The binder covers a surface of a response regulator transcription factor from an Anaerolineae bacterium, where the largely nonpolar face of a helix lies beside a cluster of loops, some rich in aspartate. The binder is a 93-residue minibinder that meets this surface mainly with its fourth and fifth helices.

Target: MSSAGNDVITVLIADDTLIAREGLKSILEGVRGIQVIGEASSAQEAVQLALERQPDVVLMDLLWHGDDTAGIEATRQITRNRPETKVLLVTVYPQLISKAREAGATAALEKGFSKDDLVNLIRHVHRTQRFTVARFGDDVANTIGLPPQEALTPREEQVLQLLVEGKAVREIALALSIAPSTVKNHVQSIYGKLQVSNRAEAVRKAMRAGIVR

Starting binder: MILEEFSDNSDDADRRAFAIIKRGIEYAKKGELDEFFEFLDEAGVTEEELKLLQRVALELSKRSKRNSDIYARIFFRVLIYKKRQRYERRRRQ

The predicted pose of the binder on its target:
Amino acid sequence: MSSAGNDVITVLIADDTLIAREGLKSILEGVRGIQVIGEASSAQEAVQLALERQPDVVLMDLLWHGDDTAGIEATRQITRNRPETKVLLVTVYPQLISKAREAGATAALEKGFSKDDLVNLIRHVHRTQRFTVARFGDDVANTIGLPPQEALTPREEQVLQLLVEGKAVREIALALSIAPSTVKNHVQSIYGKLQVSNRAEAVRKAMRAGIVR
Amino acid sequence: MILEEFSDNSDDADRRAFAIIKRGIEYAKKGELDEFFEFLDEAGVTEEELKLLQRVALELSKRSKRNSDIYARIFFRVLIYKKRQRYERRRRQ
């Protein structure tokens, strides 16, 4: 059978305001391989439609009517009942990131995100079985709002995971079929992005932030 | 004061709103949206002005072939700004 290169990613938009839903739909309209299959104007409706229509991705607002309780609970209910559905946060207040991660959110966009940022993240979340919510220190908004090239790349995530597992540079190079010098460059890039200066700090920061496991 | 001259006239209020929109576009083209939102805080931007800015940004993002991304950025930054203000207001209650 032919490849699945034409798979359509189905998206549910969950936000209490019409202009937010209109804007998100407008951004996704005409994007190849992405289709909005529903909208929810309440957190309860978001849960109902996610379970009923089984979207690949839910674009979730956490701040329903200025309150954070319903959005976090909706995220928890969706991710517990449909682990295949990825919850992506598009309007996040930085103090809420850890709560949302604990509820099962898989990615977040905050401040300064563009059309390409949203589209690329939707595609990334859908294509990978493992998605790490990156959180760097107390300034989560700046970390999440960085352009994709400032976040850990998929290769850098692989390298970081192997560092956490205790692998030496040579072992990482063999595992990833790349030169040891390339691994060292990735390690230095990872240290810069995590704002650490050595392996022990990187491992501790990765485990505290939930970037790996 | 310049703000006082505009406050008593609906045409002057519209001029202020469009001046804010134009300034936002210029800040966004320079990659300085954080600075724009600091300016909005200092200027005491109104809810009505924010609604207009957001609507204009959304429409420009749909219509512009060259600058669609810039206008979408403005739209979502205003969305987040408004939701943050609602959240903070509710917590003070």

All structures here are computed, as is every verdict on whether a mutation helps, harms or leaves binding unchanged. Each step mutates the template, meaning the best binder so far, and is compared with it. Mutated positions belong to the binder, and the partners they touch belong to the target.

Step 1 combines D69R, R77P and L79A in helix 5, and predicted binding is far weaker. The variant cannot be placed reliably on the target. In the template, Asp69 hydrogen-bonds to the Lys115 backbone, Arg77 rests against Gly112, and Leu79 contacts Ala20 and Thr91. A charge reversal, a helix-breaking proline and the loss of nonpolar bulk are all plausible causes.

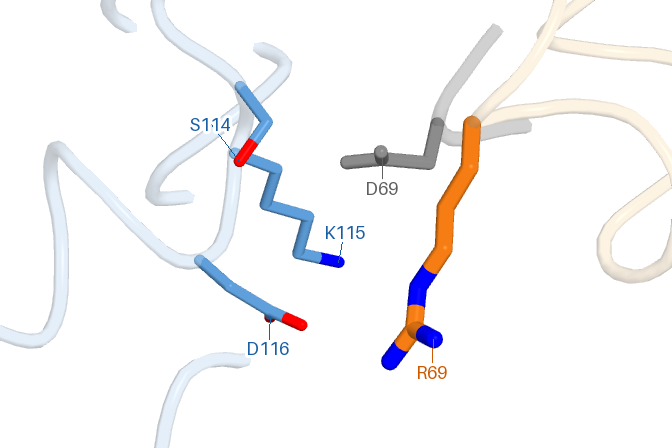
D69R overlaid on the template pose near target Ser114, Lys115 and Asp116, with the old side chain gray, the new one orange and target residues blue. Here and below, any dashes link polar atoms that lie close in one sampled model; the text follows the consensus of the predictions, so the two can differ.

Step 2, with R73N, R77M and K83E, ranks worse. Asn73 keeps the contact with Ser114 and adds a hydrogen bond to the Lys115 backbone, while Met77 trades Gly112 for Phe136. Lys83 forms salt bridges with Asp15, Asp16 and Asp61 in the template, whereas Glu83 puts a negative charge beside Asp16 and Asp61. That repulsion probably outweighs the new contacts.

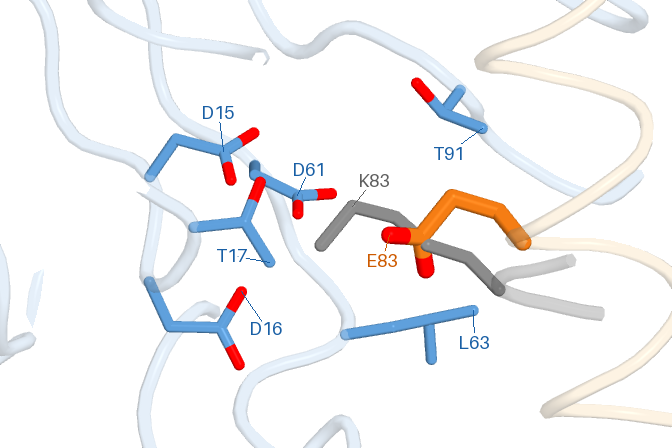
K83E beside target Asp15, Asp16 and Asp61.

In step 3, R55Y, K83A and R90F together score far below the template, with no dependable binding mode. Arg55 in helix 4 only grazes Ile19 to begin with. Alanine cannot supply the salt bridges of Lys83, and phenylalanine cannot reproduce the bonds from Arg90 to Asp67 and the His65 backbone. Stripping positive charge from opposite the acidic loops may explain the result.

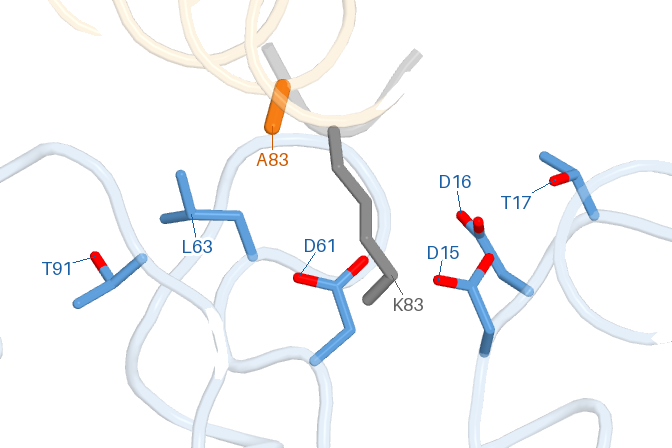
K83A with target Asp15, Asp16, Asp61 and Thr91.

Step 4 pairs L58K with A72V and is predicted to impair binding severely. The position of the binder becomes uncertain. Leu58 in helix 4 lies against Glu22 and Gly23, where lysine may bring charge into a close-fitting spot. Ala72 in helix 5 just brushes Ile27, and valine is bulkier and less suited to a helix. Either could be responsible.

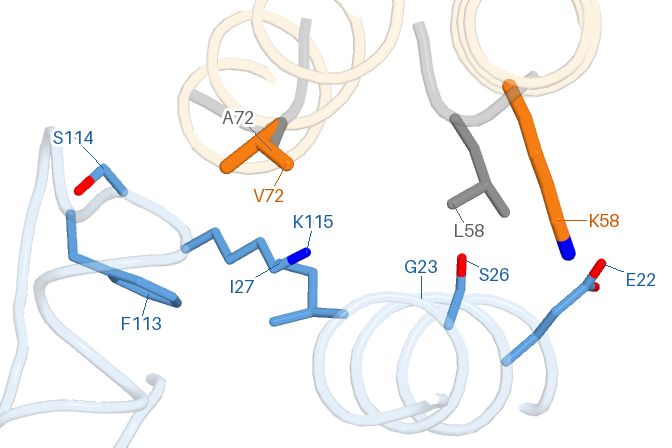
A72V and L58K overlaid on the template pose, with target Glu22, Gly23 and Ile27.

F75V and L79Y, in step 5, rank far worse and yield no trustworthy complex. The original residues sit a turn apart, facing the target helix: Phe75 covers Ile19 and Gly23, and Leu79 meets Ala20 and nearby Thr91. Because glycine has no side chain, valine may leave a gap that the phenyl ring fills. Tyrosine at 79 may be too large and rigid.

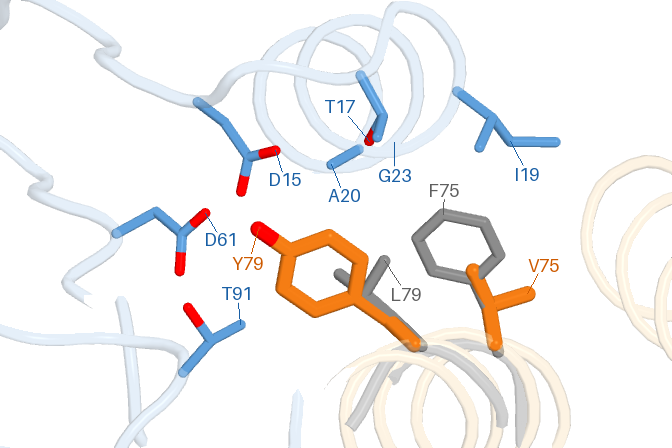
L79Y and F75V overlaid on the template pose, with target Ile19, Ala20, Gly23 and Thr91.

Step 6 introduces R73Q, R77Q and Y87S, and predicted binding weakens. Gln73 shifts from Ser114 to Phe136, and Gln77 only skims Gly112 and Phe136. Tyr87 lies among Leu63, Asp68 and Tyr93 and hydrogen-bonds to Asp68, but serine makes just glancing contact with Gly66 and Tyr93. Binder Glu88 also loses its hydrogen bond to target Tyr93. The missing ring seems the likeliest cost.

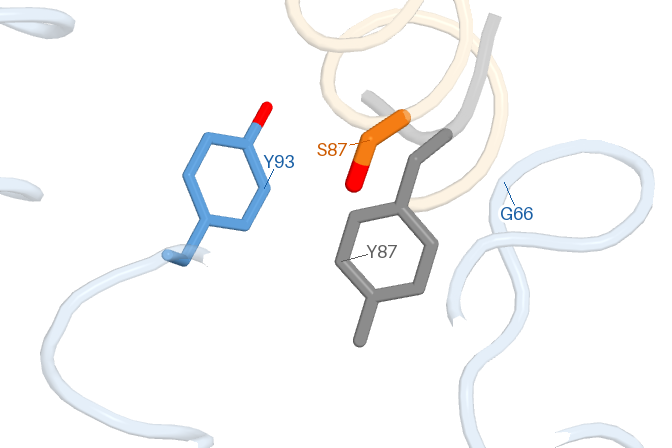
Y87S near target Gly66 and Tyr93, with the old binder overlaid on the new pose.

With A72G and K83F, step 7 scores far below the template, and the model finds no convincing fit. Glycine removes the small side chain next to Ile27 and may loosen helix 5. Phenylalanine puts an uncharged ring where lysine pairs with the aspartates, which again suggests that this patch needs a positive partner.

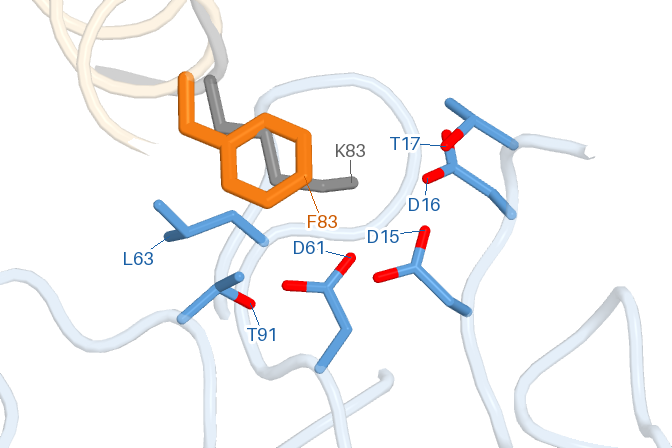
K83F overlaid on the template pose, with target Asp15, Asp16 and Asp61.

Step 8 makes Q54K and F75N, and predicted binding is much weaker, with no reliable placement. Gln54 in helix 4 and Phe75 both lean on Ile19. The mutations offer that hydrophobic residue a charge and a small amide instead. As in step 5, loss of the ring at 75 is a reasonable suspect, though it is not tested alone.

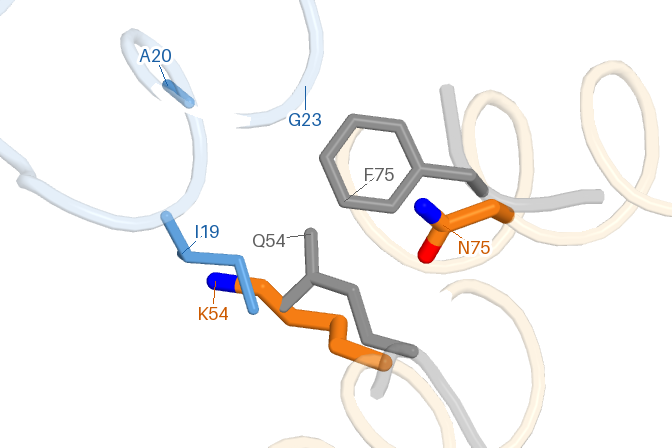
F75N and Q54K overlaid on the template pose, with target Ile19, Ala20 and Gly23.

Step 9, carrying L79F, K83Y and R86T, ranks far worse. No credible complex emerges. Lys83 and Arg86 both form salt bridges with Asp16 in the template, and Arg86 also touches His65. Their neutral replacements cannot balance the acidic patch, and a ring at 79 may again crowd the space beside Ala20.

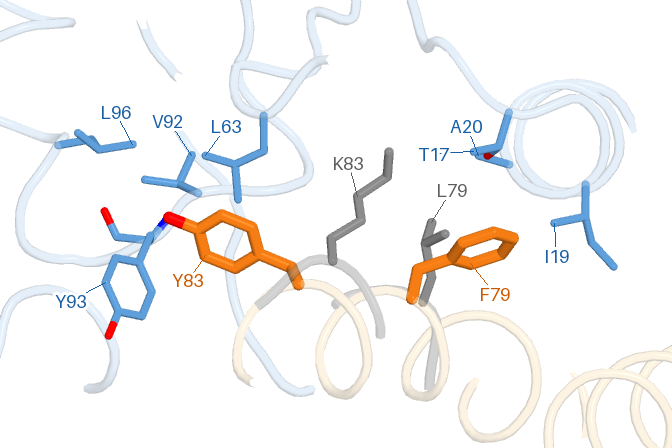
K83Y and L79F overlaid on the template pose, with target residues including Ala20, Leu63 and Tyr93.

For step 10, R73K, F76L and R77W leave predicted binding essentially unchanged. Lys73 keeps the contact with Ser114. Leu76 retains Ile27 and Phe113, giving up Leu24 and gaining Ser114, while Trp77 exchanges contact with Gly112 for a hydrogen bond to the Phe113 backbone. Gains and losses appear to cancel, and the starting design remains the template.

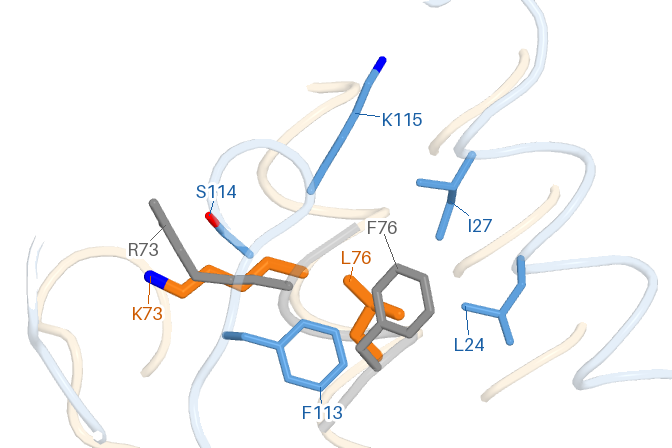
F76L and R73K near target Ile27, Phe113 and Ser114, with the old binder overlaid on the new pose.

Step 11 brings Q54M, R84Y and Y87F and scores below the template. Met54 still meets Ile19, and Tyr84 still meets Tyr93. Phe87 holds on to Leu63 and Tyr93 and reaches Leu96, but without a hydroxyl it cannot hydrogen-bond to Asp68. That loss may matter, although binder Lys62, Arg77 and Glu88 also shed contacts.

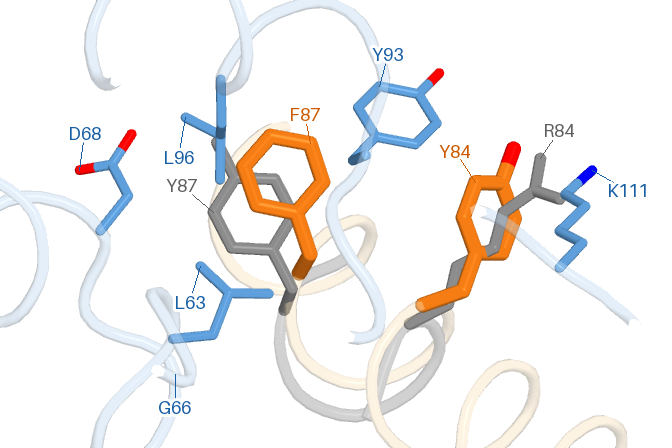
Y87F and R84Y with target Leu63, Asp68, Tyr93 and Leu96.

In step 12, S61Y and K82H are predicted to improve binding. Ser61 in helix 4 has no lasting contact, whereas tyrosine extends to Ser26 and Ile27 on the target helix, and binder Lys62 lets go of Ser26. Position 82 makes no consistent contact before or after. The added aromatic cover is therefore the more likely source of the gain. Both mutations enter the template.

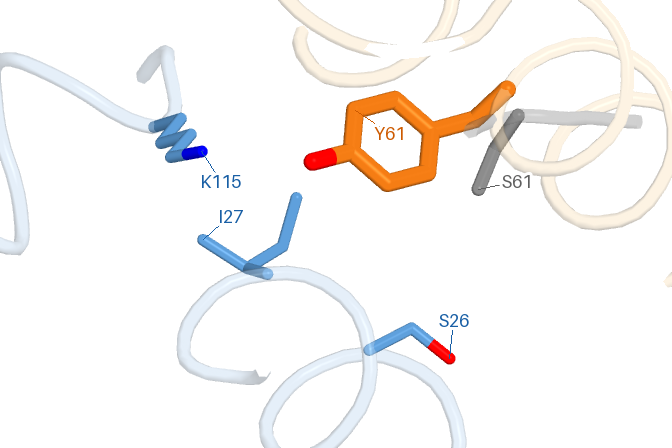
S61Y with target Ser26, Ile27 and Lys115.

Step 13 adds R66D, F76L and L79M, and predicted binding is stronger. Position 66, in a binder loop, has no persistent partner as either residue. Leu76 again swaps Leu24 for Ser114 while keeping Ile27 and Phe113, but now Met79 reaches Leu24 as well as Ala20. Flexible methionine may fill space vacated by the ring at 76, which would fit the neutral result of step 10. The pose shifts too: binder Tyr61 gains a hydrogen bond to target Lys115, and binder Tyr87 loses its bond to target Asp68. All three mutations are carried forward.

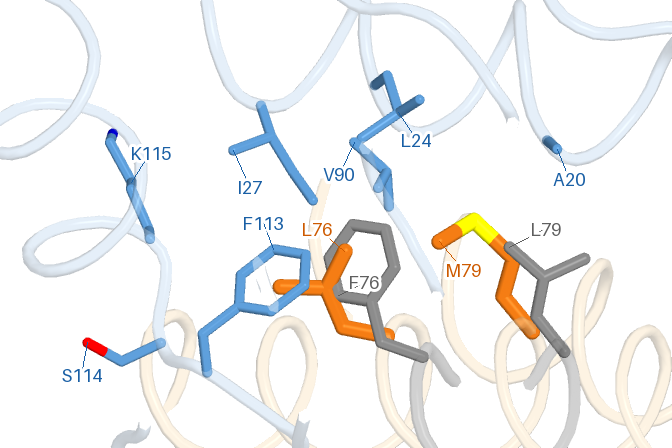
F76L and L79M with target Ala20, Leu24, Ile27 and Phe113.

R73T and R84I make up step 14, which ranks far worse and has no well-defined binding mode. In the current template, Arg73 touches Ser114 and forms a salt bridge with Asp138, and Arg84 lies against Tyr93. Both replacements are shorter, uncharged and branched next to the backbone, so they may weaken helix 5 as well as forfeit contacts.

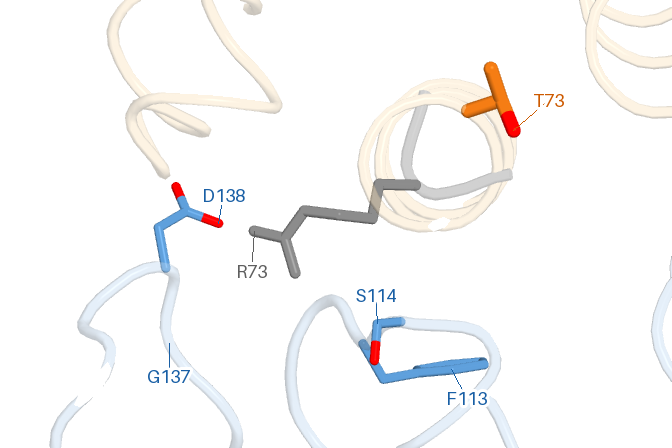
R73T overlaid on the template pose, with target Ser114 and Asp138.

Step 15 combines A72S, R77W and R90Y and scores above the template. Ser72 keeps the contact with Ile27, and Trp77 stays against Gly112 while giving up the arginine's salt bridge with Asp138. Arg90 touches only Gly66 in this template, whereas Tyr90 spreads over Leu63, Gly66 and Asp68 and hydrogen-bonds to Asp68. This broader contact probably drives the gain. It also suggests that the loss in step 3 owes more to K83A, or to phenylalanine's lack of a hydroxyl, than to a ring at 90. This variant becomes the template.

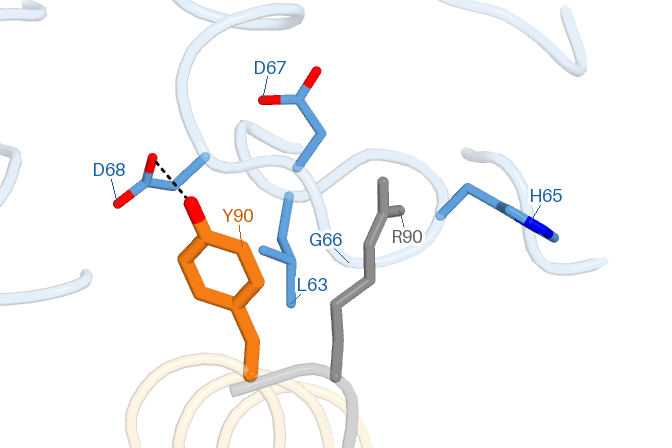
R90Y with target Leu63, Gly66 and Asp68.

Step 16, with D14Y, Q54M and V56I, ranks about level with the template. Positions 14 in helix 2 and 56 in helix 4 have no regular target contact in either form, and Met54 meets Ile19 just as glutamine does. Binder Phe75 picks up target Ala20 and binder Lys83 picks up target Val90, without evident benefit. The mutations are not kept.

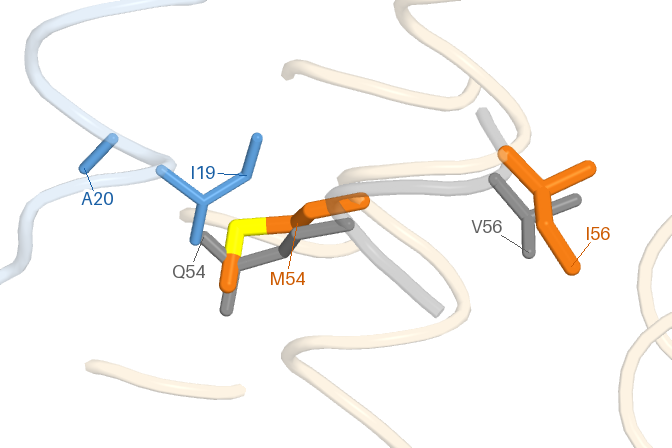
Q54M and V56I with target Ile19 and Ala20.

The best design overall comes from step 15 and carries S61Y, R66D, A72S, F76L, R77W, L79M, K82H and R90Y. It ranks far better than the start, and its interface is predicted with confidence.

Final binder: MILEEFSDNSDDADRRAFAIIKRGIEYAKKGELDEFFEFLDEAGVTEEELKLLQRVALELYKRSKDNSDIYSRIFLWVMIYHKRQRYERYRRQ

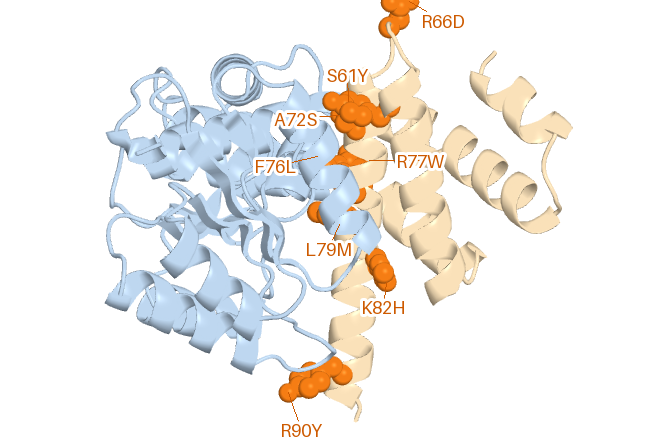
The whole final complex, with the target pale blue, the binder pale orange and the side chains that differ from the start as orange spheres.

The predictions favor a binder that matches each part of this surface, though the mutations come in groups and individual roles remain inferences. Along the target helix from Ile19 to Ile27, they favor hydrophobic cover: binder Leu58 and Phe75 over target Gly23, binder Tyr61 against target Ile27, and flexible Met79 beside Leu76, which also reaches target Phe113. A small residue such as serine suits binder position 72, and tryptophan is accommodated at 77.

At the target's Asp15, Asp16 and Asp61, the models prefer positive charge, supplied by binder Lys83 and Arg86. Around target Leu63 and Asp68, they prefer tyrosines at binder positions 87 and 90, whose rings cover nonpolar surface while their hydroxyls can bond to the aspartate. The predictions argue against acidic or neutral residues at binder position 83, small side chains at 75, alanine or aromatic rings at 79, and loss of the tyrosine at 87. Proline, glycine and residues branched next to the backbone also deserve caution in helix 5, since every variant introducing one there ranks far worse.